Student: What surface does this nanobody cover on its target, an MGMT family protein from Glycomycetaceae?

Target: MQEHEWSEQVEEVLNRLPEGTWTSYGELAELVGTGPRQVARFLAQGYGVANAFRVLRSNGTVSDGFRWSNPTYPDVHDALRCAGIRLSTNRVADSAQRLDAEELRELLKPDFEAHS

Starting nanobody: EVQLVESGGGLVQAGGSLRLSCAASGSIFSGYLMRWYRQAPGKQRELVASIISSGSTKYVDSVKGRFTISRDNAENTLYLQMNSLKPEDTAVYYCWDYPSRLATESYWGQGTQVTVSS

Computed backbone of the complex, before any changes:
Amino acid sequence: MQEHEWSEQVEEVLNRLPEGTWTSYGELAELVGTGPRQVARFLAQGYGVANAFRVLRSNGTVSDGFRWSNPTYPDVHDALRCAGIRLSTNRVADSAQRLDAEELRELLKPDFEAHS
Amino acid sequence: EVQLVESGGGLVQAGGSLRLSCAASGSIFSGYLMRWYRQAPGKQRELVASIISSGSTKYVDSVKGRFTISRDNAENTLYLQMNSLKPEDTAVYYCWDYPSRLATESYWGQGTQVTVSS
Repeated sequence: MQEHEWSEQVEEVLNRLPEGTWTSYGELAELVGTGPRQVARFLAQGYGVANAFRVLRSNGTVSDGFRWSNPTYPDVHDALRCAGIRLSTNRVADSAQRLDAEELRELLKPDFEAHS
Repeated sequence: EVQLVESGGGLVQAGGSLRLSCAASGSIFSGYLMRWYRQAPGKQRELVASIISSGSTKYVDSVKGRFTISRDNAENTLYLQMNSLKPEDTAVYYCWDYPSRLATESYWGQGTQVTVSS
């Protein structure tokens, strides 16, 4: 486990995002104890990190620096809608569908009782 | 698969109380992350309250101090106690559940109407 142990936690939680939910760079950073820019850099460099497109700015907008890992993928706003995320006419994701860091932690701890 | 059924809605005078229930059936009820949402006519569905496995709760500001989310894992039931109801609380109330660490699917109930008359 490298100094980026938090990157594995980010990958795990994103694999477990419930349908129709999104989160922010800041919430992921809070979850794993790093900064939002570090999370953004990791996701921009990640190879096949599931649901990376569902990580948005805290105000519900797609980051200006967002890039698909596979350039053949569709417009990110269409992908968000296909994932069940509601967008306003200004392309702002519905804040009621956002998960915060405390809720994201629930997704990481499916075997909380298995500490033996 | 999880099936969610809300109950306890109805017509109530302003200042009154209602207790909503959301019973889960079918699959094992995990209770890891659950929420109440509501949707007033012509508005987007909004978060009302959430509860996680530890029992920690969060509320939208407009209901703090008036509403209480709780759950009973033995009965596979989520509750919303609504006190000091106001006409602006009029909405269809939905429960939402993320019941299994084995899947990414979440589930919505069909909704229960709450109408608060002045």

Tutor: It covers an acidic stretch, target Asp100 to Glu106, and a nonpolar patch around target Pro18 and Leu107. Binder Arg35 and Lys58 form salt bridges with the acidic stretch, while CDR3 lies along target Arg16 to Glu19. Numbering is sequential along each chain, with no antibody scheme. All structures and effects here are computed predictions, plausible but untested.

Student: The starting design is the current lead. What does changing the binder by Tyr32Asn/Lys58Tyr do?

Tutor: It is expected to hurt badly, and the variant has no reliable placement. Lys58 pairs with target Asp100 and Glu102, whereas Tyr32 only grazes target Glu106 and Pro110. Losing the positive charge is the likelier cause, though the changes are not separated.

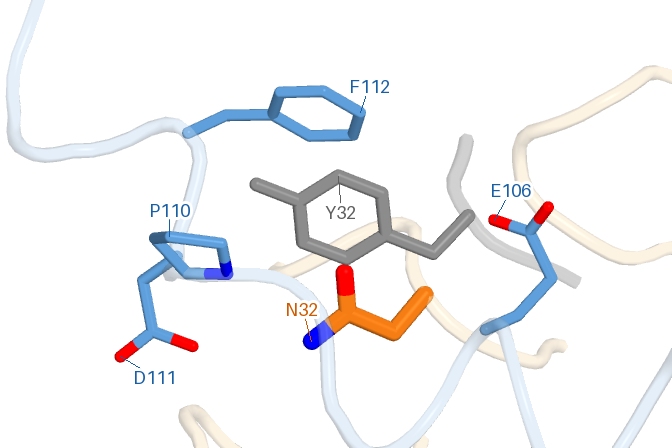
Tyr32Asn near target Glu106 and Pro110, with the old side chain gray, the new one orange and target residues blue. Each close-up shows one of several predicted models, with close polar atoms joined by dashes; the text counts only contacts that most of the models share.

Student: How about Leu33Asn/Trp96Asn/Tyr98Leu/Thr104Met?

Tutor: That is expected to be a much weaker binder, with an uncertain position. In the current lead, Trp96 and Tyr98 cover target Pro18, Leu33 rests on target Glu103, and Thr104 follows target Arg16 to Glu19. Removing both rings probably strips away useful nonpolar packing.

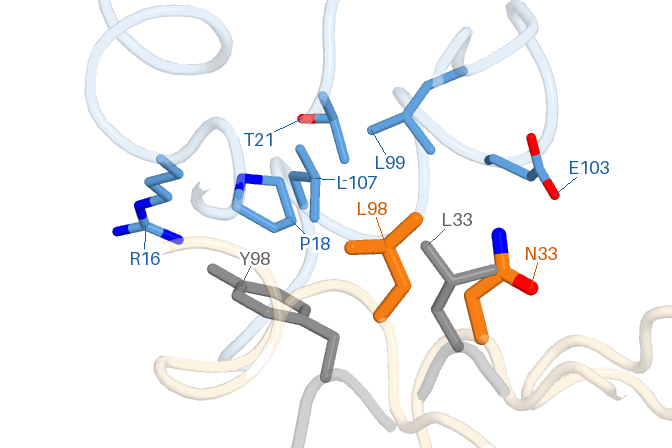
Tyr98Leu and Leu33Asn, laid onto the earlier pose, near target Pro18, Glu103 and Leu107.

Student: What happens with Tyr32Leu/Tyr98Phe?

Tutor: This step is expected to help, and it becomes the current lead. Leu32 settles against target Glu106, which tyrosine only brushed. Phe98 gives up the hydrogen bond to the target Arg16 backbone but still covers target Pro18 and Leu107, so the hydroxyl seems dispensable. Binder Leu33 also gains packing on target Leu99 and Glu106, while Ser50 loses its bond to target Glu103.

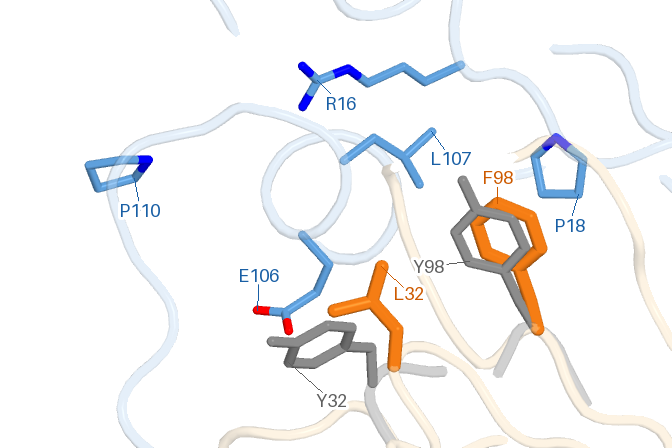
Tyr98Phe and Tyr32Leu with target Arg16, Pro18, Glu106 and Leu107.

Student: And Leu33Ile/Ser100Arg/Thr104Asn?

Tutor: The result is expected to be a stronger binder and takes over as the current lead. Asn104 keeps threonine's backbone bond with target Glu19, adds hydrogen bonds to the backbone of target Asn15 and Leu17, and packs against target Arg16 and Leu17. A small amide suits such exposed backbone. Arg100 reaches target Phe112, where serine had no lasting contact, and Ile33 keeps leucine's partners. Binder Ser53 also gains a bond to target Lys109, so the credit cannot be assigned to one change.

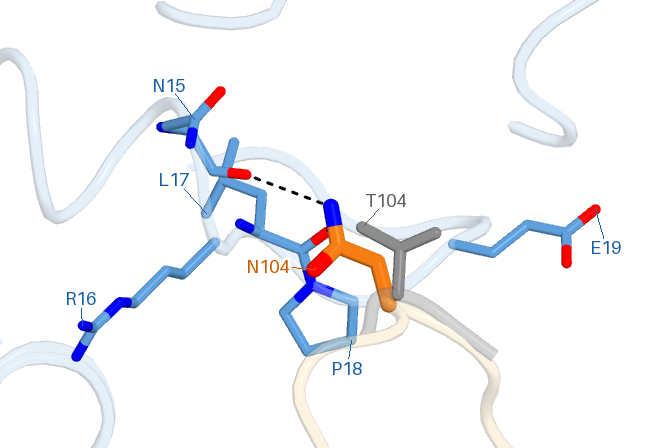
Thr104Asn beside target Asn15 through Glu19.

Student: What comes of Phe98Gln/Asn104Tyr?

Tutor: Expect it to hurt greatly, leaving no dependable arrangement. Glutamine is a polar replacement for the ring on target Pro18 and Leu107, and tyrosine may be too bulky to mimic asparagine's backbone bonds.

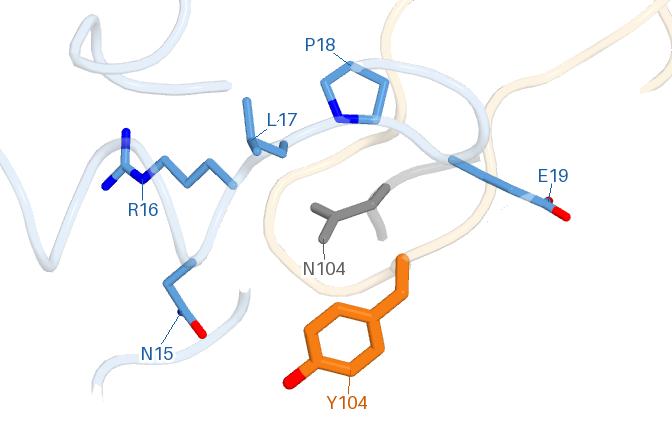
Asn104Tyr beside target Asn15 through Glu19.

Student: Where does Ile33Val/Ile52Val/Ser53Tyr/Phe98Ile lead?

Tutor: To what is expected to be a far weaker binder. Val33 keeps target Glu103 but loses Leu99 and Glu106. Tyr53 forfeits serine's hydrogen bonds to target Glu106 and Lys109, and Ile98 trades target Leu107 for Leu99. Val52 retains isoleucine's partners, but binder Trp96 leaves target Pro18 and Asn104 leaves target Leu17, suggesting a generally looser fit.

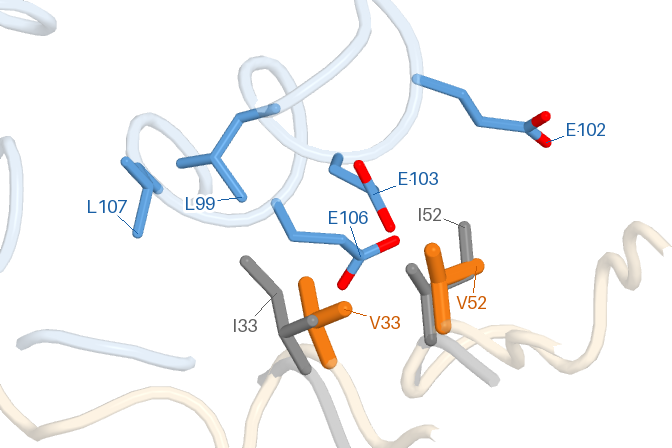
Ile52Val and Ile33Val against target Leu99, Glu103 and Glu106.

Student: What about just Ile33Val/Ser53Tyr?

Tutor: The pair is expected to hurt severely too, and no trustworthy pose emerges. Even with Ile52 and Phe98 intact, shortening the contact with target Leu99 while replacing the serine that bonds to target Glu106 appears costly.

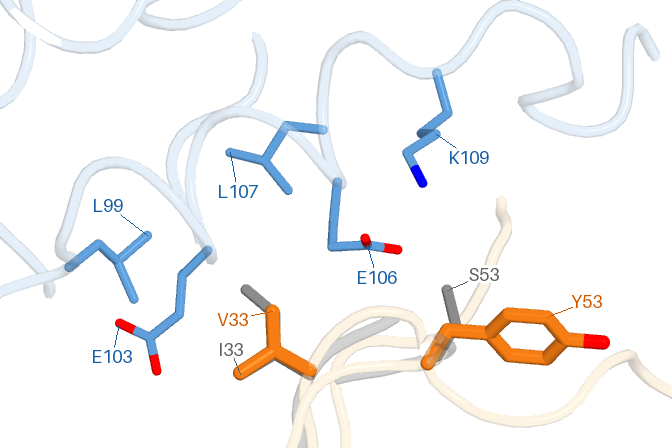
Ile33Val and Ser53Tyr near target Leu99, Glu106 and Lys109.

Student: How does Ile33Arg/Arg35Gln/Ser53Leu fare?

Tutor: It is expected to be a much weaker binder, and it sits differently. Arg33 takes over Arg35's salt bridge to target Glu103 and its bonds to the backbone of target Ala96 and Arg98, while Gln35 holds nothing steadily. Leu53 packs on target Glu106 and Phe112 instead of hydrogen bonding. The site seems to attract arginine, but supplying it from here displaces isoleucine's packing and may force the shift.

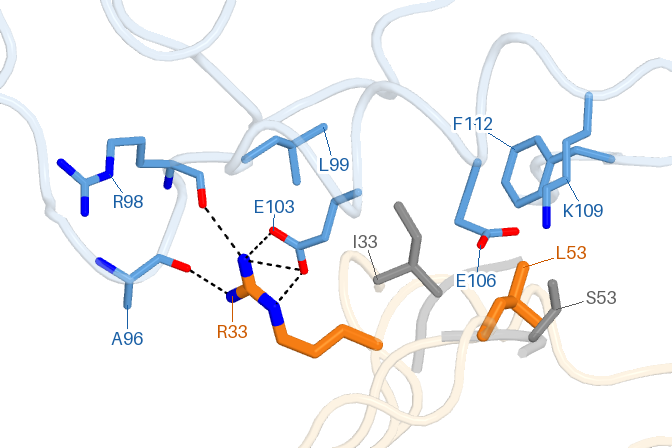
Ile33Arg and Ser53Leu with target Ala96, Arg98, Glu103, Glu106 and Phe112.

Student: And Ile33Pro/Ser50Gly/Trp96Phe?

Tutor: These changes are expected to hurt a great deal, and the binder's placement is unresolved. Proline may distort the backbone where Ile33 meets target Leu99, and phenylalanine offers target Pro18 a smaller ring. Ser50 hardly reaches target Glu103, so its contacts explain little.

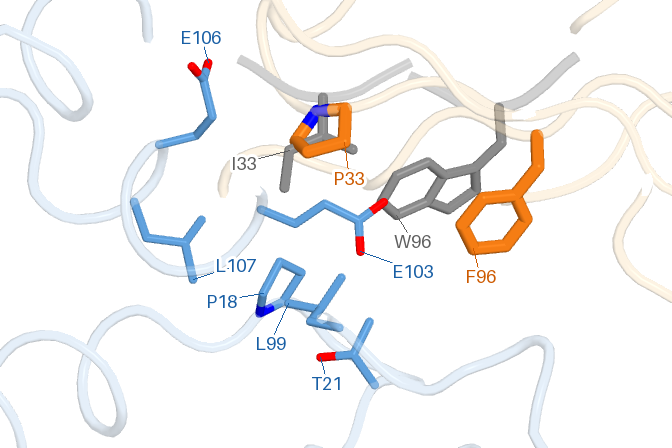
Ile33Pro and Trp96Phe near target Pro18, Leu99 and Glu103.

Student: What is predicted for Ser50Asp/Ser56Thr?

Tutor: A far weaker binder is expected, with no credible pose. Asp50 would put a negative charge beside target Glu103, which plausibly repels it. Threonine keeps a hydroxyl, but its methyl could disturb Ser56's bond to target Glu102.

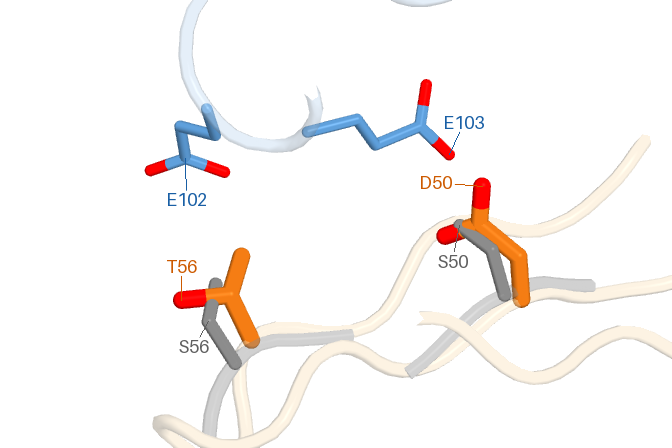
Ser56Thr and Ser50Asp beside target Glu102 and Glu103.

Student: What does Ile33Phe/Phe98Tyr/Arg100Ser/Asn104Thr do?

Tutor: It is expected to hurt substantially. Phe33 extends to target Leu107, but Tyr98 loses that residue, perhaps crowded out. Ser100 and Thr104 make no lasting target contact, and binder Ser53 loses some of its hydrogen bonding. New contacts from binder Arg101 to target Leu107 and Lys109 apparently do not compensate.

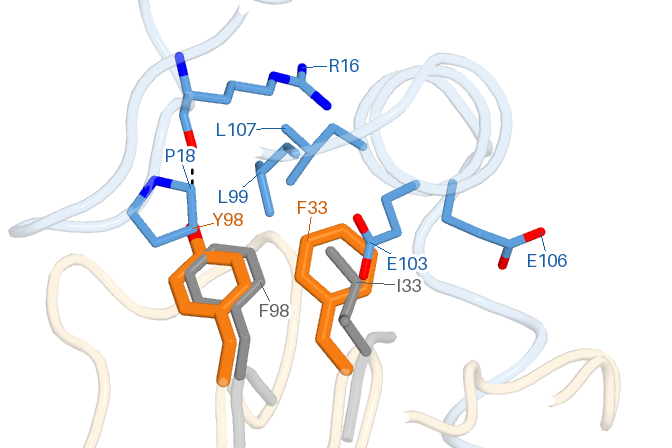
Ile33Phe and Phe98Tyr around target Pro18, Leu99 and Leu107.

Student: How about Arg35Lys/Ile52Arg/Ser53Thr/Leu102Ala?

Tutor: This variant is expected to be a much weaker binder and cannot be placed reliably. Lysine keeps the charge but lacks arginine's broad hydrogen-bonding head for target Ala96, Arg98 and Glu103. Arg52 and Thr53 alter the residues fitted against target Glu106, while Leu102 has no steady contact to lose. Extra positive charge alone does not seem enough here.

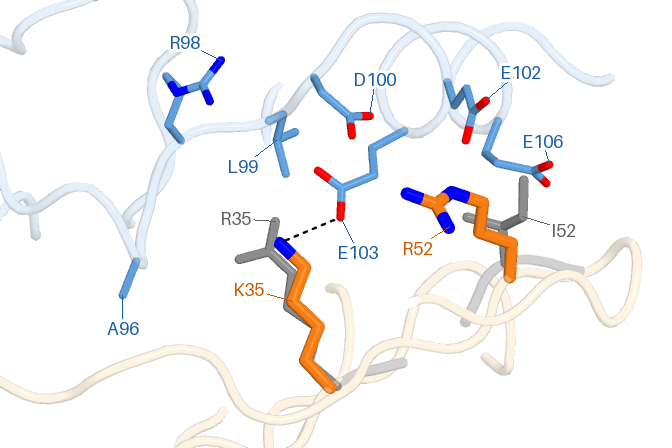
Ile52Arg and Arg35Lys near target Ala96, Arg98, Glu103 and Glu106.

Student: And Phe98Tyr/Arg100Pro/Asn104Thr?

Tutor: Expect these to hurt heavily, with the binding position left in doubt. They remove the arginine on target Phe112 and the amide along the target Asn15 backbone, and proline may bend CDR3. Tyr98 and Thr104 both occur in the starting design, so neither rules out a pose by itself.

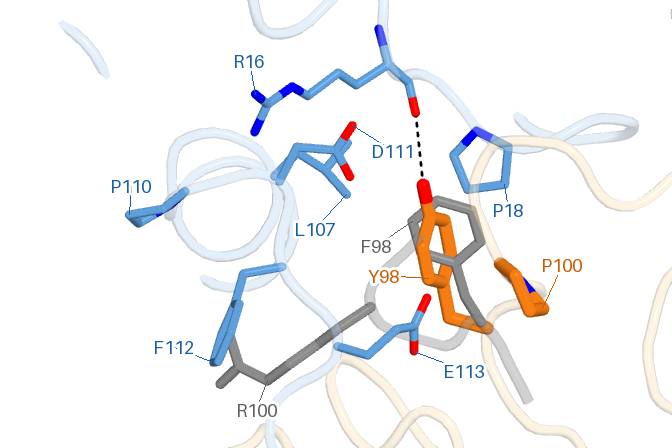
Phe98Tyr and Arg100Pro near target Pro18, Leu107 and Phe112.

Student: What happens with Ile28Thr/Phe29Val/Leu102Ser/Ser106Ala?

Tutor: That step is expected to help and becomes the current lead. Binder positions 28, 29 and 102 have no steady target contact before or after, and position 106 only skims target Glu19 either way. The contacts do not explain the gain.

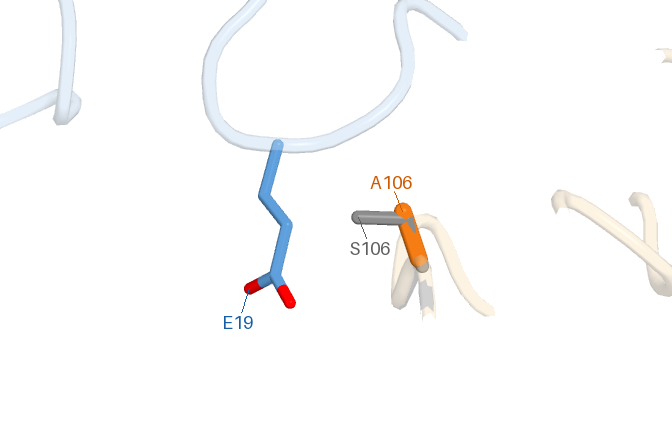
Ser106Ala near target Glu19.

Student: What about Asn104Arg/Glu105Lys?

Tutor: It is expected to be a weaker binder. Arg104 loses asparagine's hold on target Asn15 to Glu19, and Lys105 only grazes target Glu19, where glutamate packed, despite the now opposite charges. Binder Ser102 gains bonds to target Asp111, but Ile33 loses target Leu99. Close fit appears to matter more than charge along this loop.

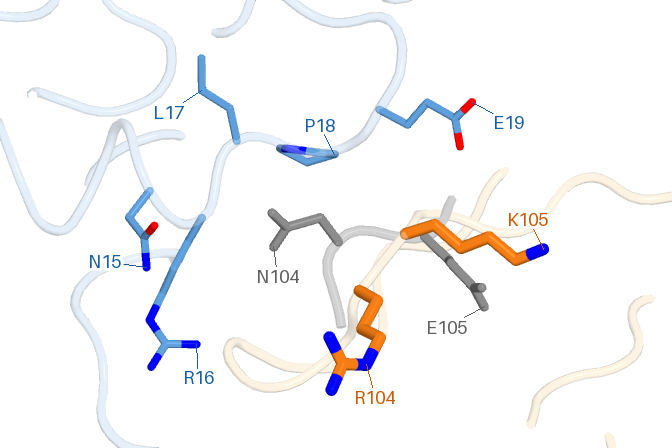
Asn104Arg and Glu105Lys beside target Asn15 through Glu19.

Student: How does Arg35Ile/Ser56Asp/Phe98Tyr turn out?

Tutor: It is expected to hurt sharply, and no convincing pose remains. Isoleucine cannot make Arg35's salt bridge to target Glu103, and Asp56 would face target Glu102 with like charge. Tyr98 returns a hydroxyl near target Pro18, though its share is unclear.

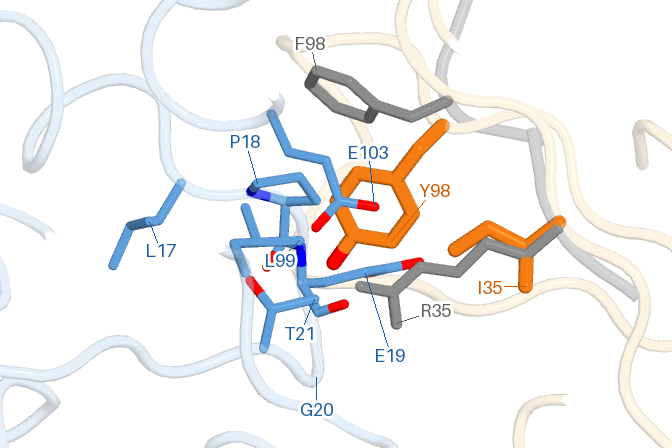
Phe98Tyr and Arg35Ile, laid onto the earlier pose, near target Pro18, Leu99 and Glu103.

Student: Which design comes out best overall?

Tutor: The one carrying Ile28Thr/Phe29Val/Tyr32Leu/Leu33Ile/Tyr98Phe/Ser100Arg/Leu102Ser/Thr104Asn/Ser106Ala. It is expected to be a far stronger binder than the start, with a confidently predicted interface.

Final nanobody: EVQLVESGGGLVQAGGSLRLSCAASGSTVSGLIMRWYRQAPGKQRELVASIISSGSTKYVDSVKGRFTISRDNAENTLYLQMNSLKPEDTAVYYCWDFPRRSANEAYWGQGTQVTVSS

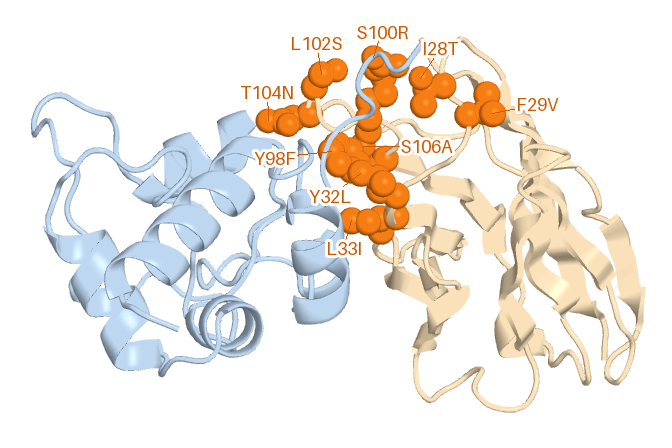
The whole final complex, with the target pale blue, the binder pale orange and side chains that differ from the start as orange spheres.

Student: So what does this target want from a binder?

Tutor: The predictions favor well-placed positive charge against its acidic stretch: binder Arg35 for target Glu103 and the nearby backbone, and Lys58 for target Asp100 and Glu102. Small hydroxyl side chains, Ser53 and Ser56, bond to target Glu106 and Glu102, with aliphatic Ile33 and Ile52 packing alongside. Aromatic Trp96 and Phe98 cover target Pro18, framework Tyr37 and Leu47 meet target Ala96, and compact, polar Asn104 follows the backbone from target Asn15 to Glu19.

They disfavor acidic residues at binder positions 50 and 56, bulk at 53 or 104, proline at 33 or 100, and losing Arg35 or the ring at 98. Every step combines changes, so these preferences remain inferences about individual positions.